Student: The target is the sensory rhodopsin transducer from the Terrabacteria group, possibly a single domain of it.

Target sequence: MPEGHGHRVWIIPDGYIPSTSSDAIGPSGYISHESLCILNDGTEPAHCTLDIFFEDREPIKGIKFTVDAERSLHLRLDKLTADDGSPLIPRDTCYSLRITSDRNIVVQHSRLDVTQPNEALFTTIAYHAD

Starting nanobody: QVQLQESGGGLVQAGGSLRLSCAASGNLSRHLYMGWYRQAPGKEREFVAAIIGETYTNYADSVKGRFTISRDNAKNTVYLQMNSLKPEDTAVYYCASEGTDYWGQGTQVTVSS

The predicted pose of the binder on its target:
């Protein structure tokens, strides 16, 4: 079976979800958030792990997920929930991500910042470390 | 469109067990976050348990060791196994997807002393 394109280890060093309450909405009708966008163009499922690293606290490791064969997956990082119902990744907190996979994938990271009326969007392909 | 339907609630004696189910319409494997919340009369809805991805689980302190969340993506279903039930667990239990963007209608759990 042909292996998909991309790599098996991906790093996003600069994660940051700007400070808006879940009720704060910019002119676009969105709240500030970050997303991971992942493609598996191979013919086998990709079994992945997400690890989250912080400046001032222990990492959160071992979040397993699957990107099905010939599918994309889009994940809202601001929607992950901790054990007290609060965001797993606190707002206004620098974090980094490591995604590992048993198959080749391609990883993209995006941020929408609606703290200012002009609303800032950026995106980048993640760094592949293998 | 994701639609969520809870089932498995009912009346149970303290110390008993129930298993709640949340059936999803659509491909559950595309939803990284699934969770259970509950709301007792006159109180705000509170977090109970979450599963992130396939195996990473979080629990409210009040239910740790008694409740277990799990998911079966082939059946498009999330479960909440509730053991050692207490009267204070009495509430309407809600399934949630993608943070709290999608909710089910809720299922009533009543624990008698």

Tutor: Every structure and binding outcome here is a computed prediction, and none is an experimental measurement.

Student: Numbering each chain sequentially, what happens with G to L at position 99 of the binder?

Tutor: G99, in CDR3, only grazes target K79. The swap is predicted to be very damaging, and the candidate has no reliable placement on the target. The loop may need glycine's small size or backbone freedom.

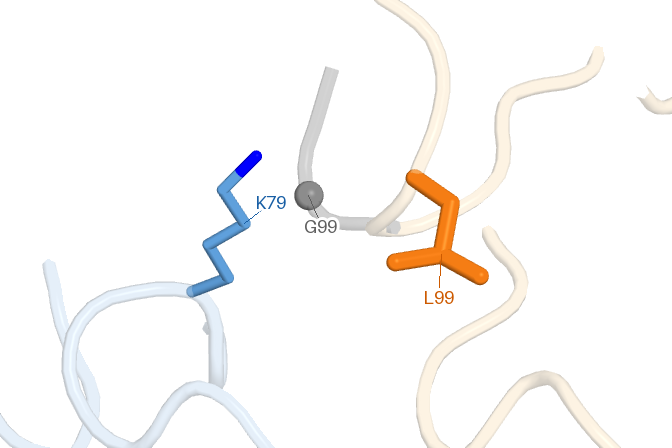
G to L at position 99, overlaid on the parent's pose near target K79, with the old residue gray, the new one orange and the target blue. In every panel, a dashed line is a polar contact in that particular model; only those that persist from model to model count as bonds in the text.

Student: What about E to K at position 54?

Tutor: E54, in CDR2, pairs backbones with target K64, lies against it and F65, and hydrogen-bonds to T66. This candidate ranks far worse, with no dependable pose. Lysine probably cannot replace glutamate's bonds to T66, and it brings positive charge beside target K64.

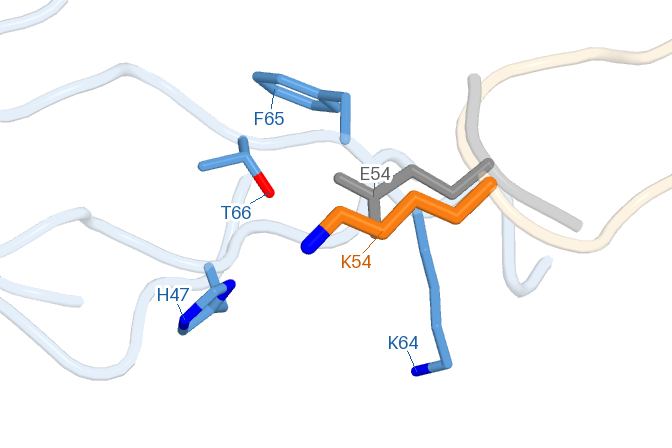
E to K at position 54, overlaid on the parent's pose near target K64, F65 and T66.

Student: And Y to R at position 33?

Tutor: Y33, in CDR1, rests against target T81. Arginine is a predicted loss. Its placement is uncertain, so repulsion from target K79 is only a guess at the cause.

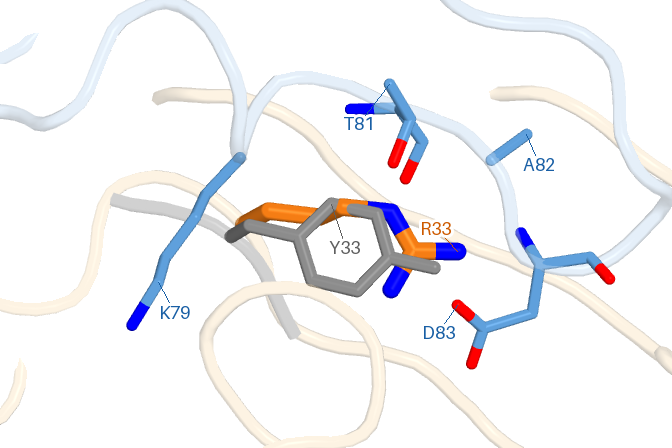
Y to R at position 33, with target K79, T81, A82 and D83.

Student: How does T to D at position 55 fare?

Tutor: T55, in CDR2, just brushes target K64. The swap is predicted to be advantageous, and this candidate becomes the parent. D55 forms a salt bridge with that lysine, so the gain likely comes from turning a marginal contact into a charge pair.

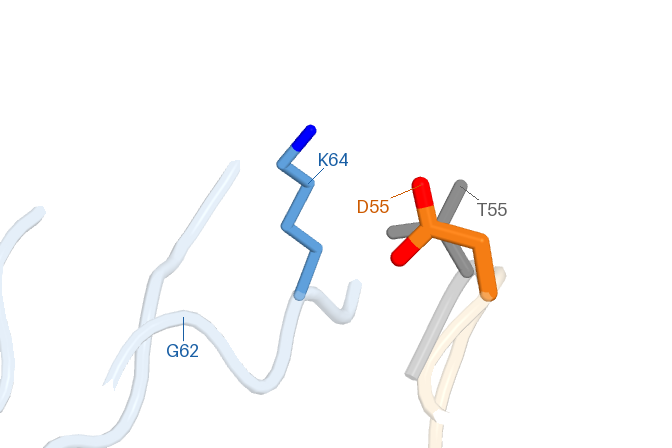
T to D at position 55, with target G62 and K64.

Student: Suppose D to F at position 55 comes with Y to A at position 56.

Tutor: D55 holds that salt bridge, while Y56 covers target I60 and I63. The pair is strongly disfavored by the calculation, and no convincing complex emerges. Removing a charge pair and removing hydrophobic cover could both hurt, but their effects cannot be separated here.

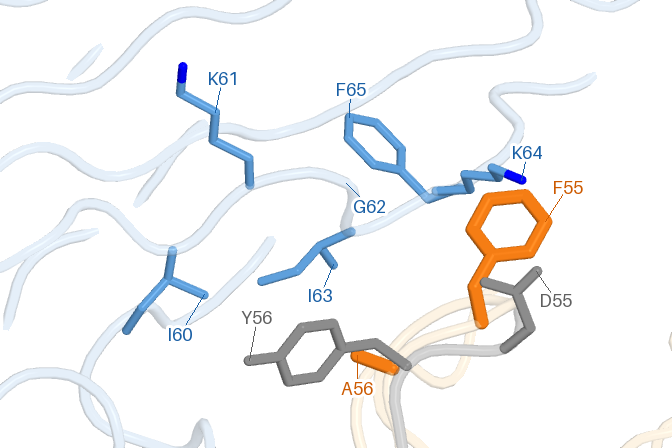
D to F at position 55 and Y to A at position 56, overlaid on the parent's pose along target I60 to F65.

Student: What does I to V at position 52 do?

Tutor: I52, in CDR2, spans target I63 and L80. Valine ranks worse. It keeps I63 but loses L80, apparently being one carbon too short. Binder F47 and N58 also lose contacts with target T81, and binder K64 loses its salt bridge to target D83. A new backbone bond between binder G99 and target K79 does not make up the difference.

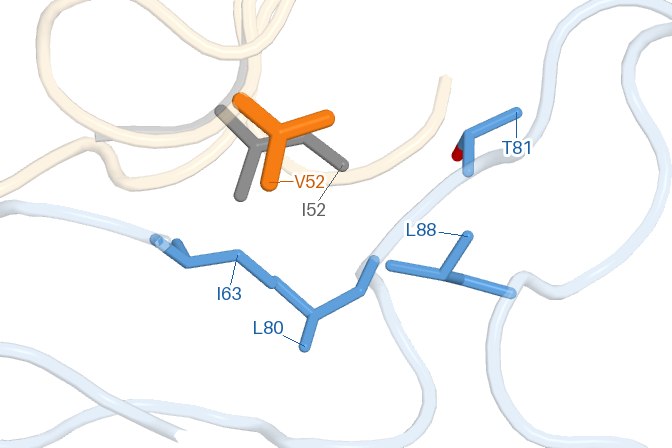
I to V at position 52, with target I63, L80, T81 and L88.

Student: How about Y to V at position 56 with G to D at position 99?

Tutor: Y56 lies over target I60 and I63, and G99 sits at the edge of target K79. Together the swaps give a large predicted loss and no trustworthy pose. Reduced hydrophobic cover, a strained CDR3 or both could be responsible.

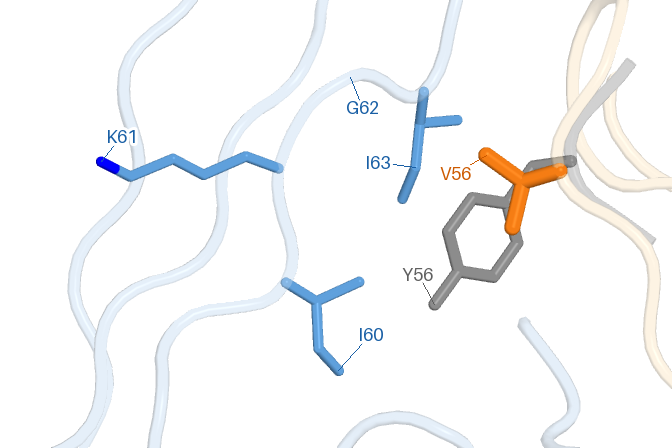
Y to V at position 56, with target I60, K61, G62 and I63.

Student: And Y to Q at position 56, alone?

Tutor: This again replaces the ring over target I60 and I63, and the candidate ranks worse. Q56 keeps I63 and hydrogen-bonds to the target backbone at K61 and G62, but leaves I60. Binder G99 gains a backbone bond to target K79, while other contacts with target L80 and T81 drop away. Extra hydrogen bonds seem a poor trade for aromatic packing here.

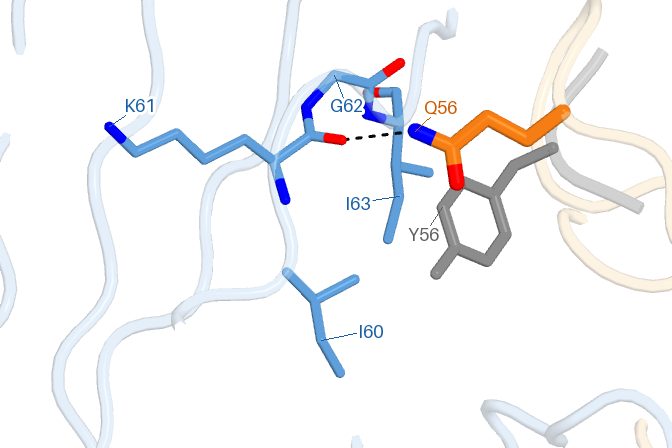
Y to Q at position 56, with target I60, K61, G62 and I63.

Student: What comes of E to L at position 98 plus G to D at position 99?

Tutor: Both CDR3 residues have only a glancing contact with target K79. The combination is predicted to be very damaging, leaving the binder's position unresolved. Losing glycine is a plausible cause, though removing the glutamate beside that lysine may contribute.

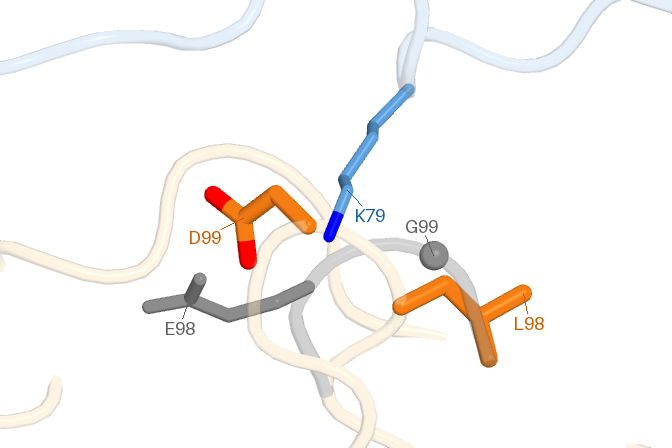
E to L at position 98 and G to D at position 99, overlaid on the parent's pose near target K79.

Student: What about R to W at position 30?

Tutor: R30, in CDR1, scarcely reaches target L73. Tryptophan is disfavored by the calculation. It engages L73 no more than arginine does, while binder I52 loses target L80 and binder K64 loses its bridge to target D83. The bulk may shift the binder without adding useful packing.

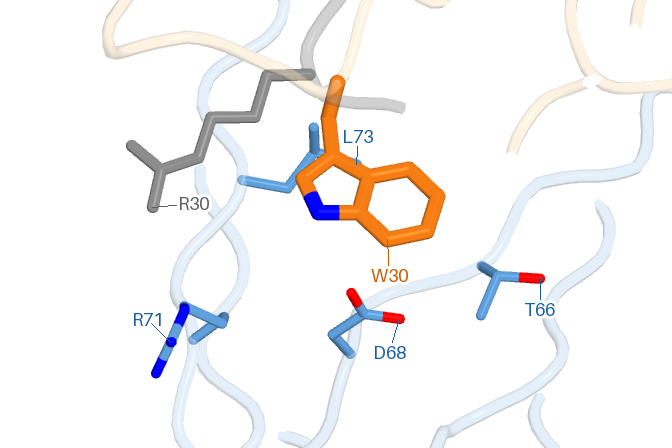
R to W at position 30, with target T66, D68, R71 and L73.

Student: And N to D at position 58 with G to M at position 99?

Tutor: N58, in CDR2, hydrogen-bonds to the backbone of target T81 and touches A82 and D83, while G99 skims target K79. This candidate ranks far worse and cannot be placed with confidence. Aspartate may be repelled by target D83, but every candidate replacing G99 fares badly, so neither swap can take the blame alone.

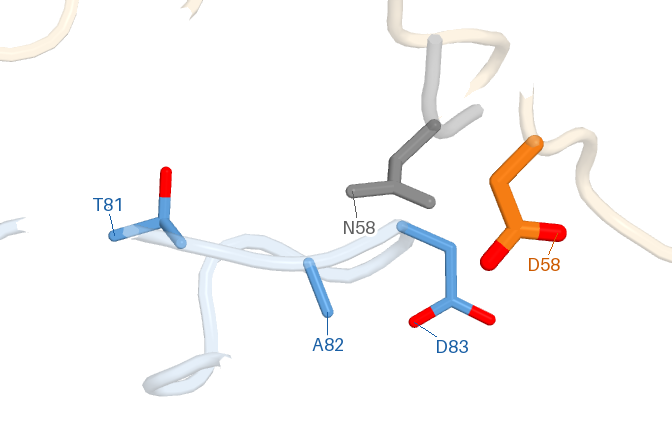
N to D at position 58, with target T81, A82 and D83.

Student: How does L to F at position 32 turn out?

Tutor: L32, in CDR1, sits among target F65, L75 and L80. Phenylalanine brings a predicted gain and joins D55 in the new parent. It keeps those contacts and also reaches target I63, suggesting that the larger ring fills this hydrophobic patch more completely.

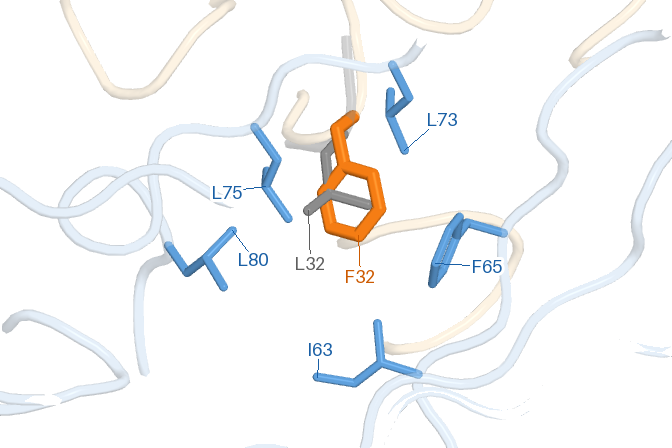
L to F at position 32, with target I63, F65, L75 and L80.

Student: Then what of F to Y at position 32?

Tutor: F32 contacts target I63, F65, L75 and L80. Tyrosine ranks far worse. Its ring lies against target L73, H74 and L75 instead, and binder Y33 loses target L80. The patch probably offers the hydroxyl no partner, which would push the ring aside.

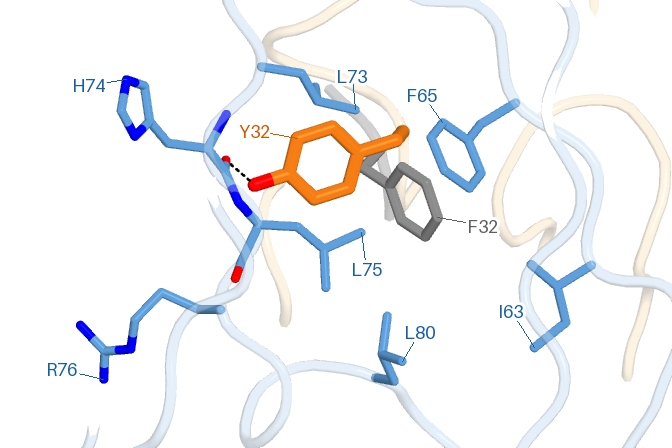
F to Y at position 32, with target I63, F65, L73, H74, L75 and L80.

Student: And F to M at position 32?

Tutor: The parent's ring stretches across the same patch, including target I63 and L80. Methionine is a predicted loss, retaining only target F65 and L75. Although hydrophobic, a thin, flexible chain seems unable to fill the space as a ring does.

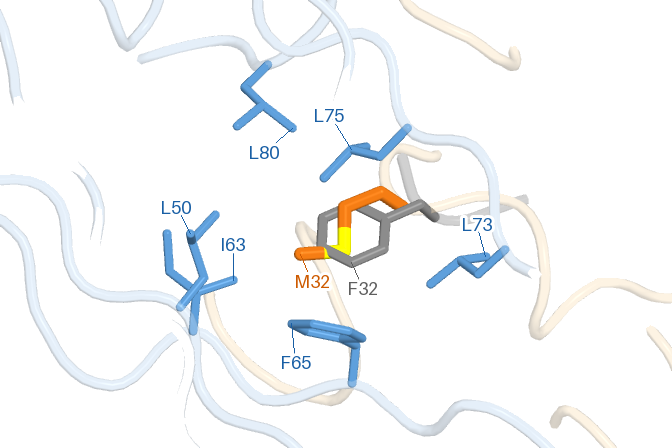
F to M at position 32, with target I63, F65, L75 and L80.

Student: What about F to V at position 32?

Tutor: Against the parent, with F32 on target I63, F65, L75 and L80, valine ranks worse. It touches only target L73 and L75. Binder S29 gains a hydrogen bond to target D68, but binder E54 loses its bond to the backbone of target T66. Valine is probably too small to span the patch.

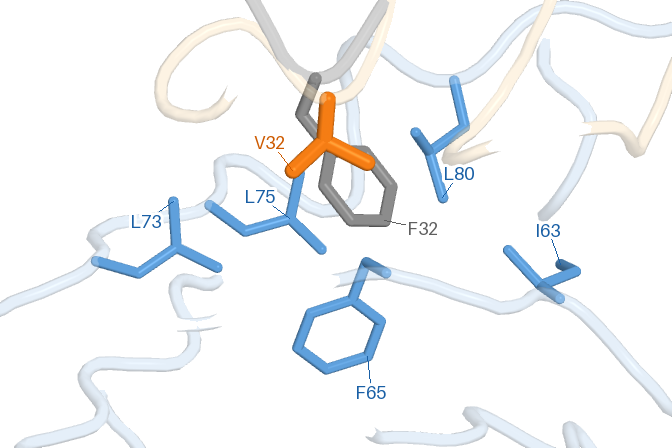
F to V at position 32, with target I63, F65, L73, L75 and L80.

Student: Suppose Y to D at position 33 accompanies I to W at position 52.

Tutor: In this parent, Y33 touches target L80 and T81 and hydrogen-bonds to T81, while I52 meets target I63 and L80. The predicted loss is large, with no credible binding arrangement. Tryptophan may crowd the site, and aspartate may put a charge against L80, but neither effect is isolated.

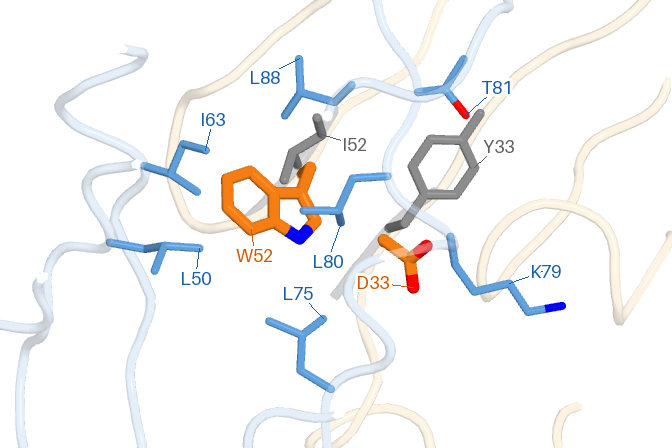
Y to D at position 33 and I to W at position 52, overlaid on the parent's pose near target I63, K79, L80 and T81.

Student: How does G to D at position 53 do?

Tutor: G53, in CDR2, lightly touches target I63 and K64. Aspartate is strongly disfavored, and the model finds no secure pose. There may be no room for a charged side chain where neighbouring E54 pairs with the target strand.

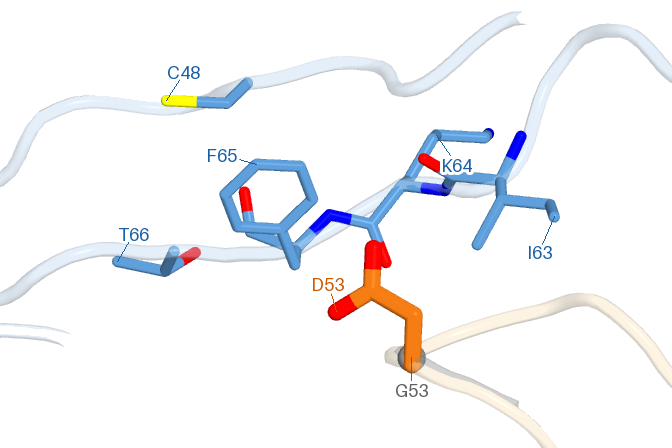
G to D at position 53, overlaid on the parent's pose near target I63, K64, F65 and T66.

Student: What about L to F at position 28 with Y to T at position 33?

Tutor: L28, in CDR1, has no consistent target contact, while Y33 lies against target L80 and T81 and bonds to the latter. This candidate ranks far better and becomes the parent. F28 reaches target L73, and T33 keeps L80 while hydrogen-bonding to the backbone of target K79. Binder S29 gains a bond to the backbone of target H74, and framework residues F47 and A50 gain contacts with target D84 and T81, respectively. The new ring may extend the hydrophobic contact while the smaller threonine allows a closer approach, but the credit belongs to the pair.

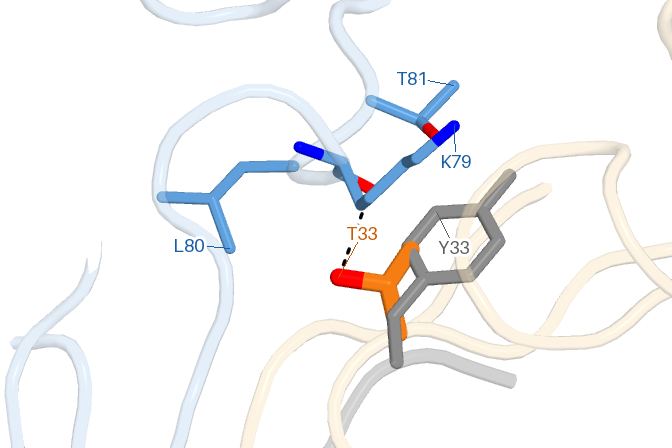
Y to T at position 33, with target K79, L80 and T81.

Student: Which design is best overall?

Tutor: That one, which ranks far better than the start and has a confidently predicted interface. It carries L to F at position 28, L to F at position 32, Y to T at position 33 and T to D at position 55.

Final sequence: QVQLQESGGGLVQAGGSLRLSCAASGNFSRHFTMGWYRQAPGKEREFVAAIIGEDYTNYADSVKGRFTISRDNAKNTVYLQMNSLKPEDTAVYYCASEGTDYWGQGTQVTVSS

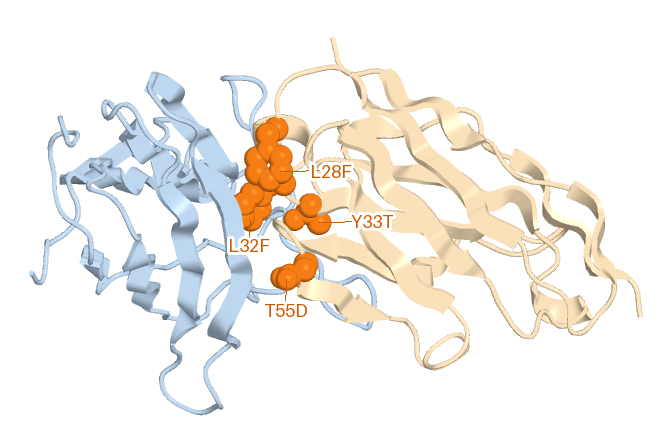
The whole final complex, with the target pale blue, the binder pale orange and side chains that differ from the start as orange spheres.

Student: So what does this target want from a binder?

Tutor: The predictions favor a closely fitted hydrophobic centre: binder F32 against target I63, F65, L75 and L80, binder I52 spanning I63 and L80, and the ring of binder Y56 over I60 and I63. They also favor an aromatic F28, against target L73, together with a small, polar T33.

Around that centre, the favored design has acidic residues by the target's lysines, with E54 and D55 at K64, and E98 and D101 at K79. Binder S29, T33, E54 and N58 hydrogen-bond to the target backbone, and framework F47 lies along the target loop around D83.

The predictions argue against a hydroxyl or a smaller side chain at binder position 32, shortening I52, removing the ring at 56, tryptophan at 30, and positive charge at 33 or 54. They favor keeping glycine at 53 and 99, where even a residue that makes little contact seems to matter to the fit.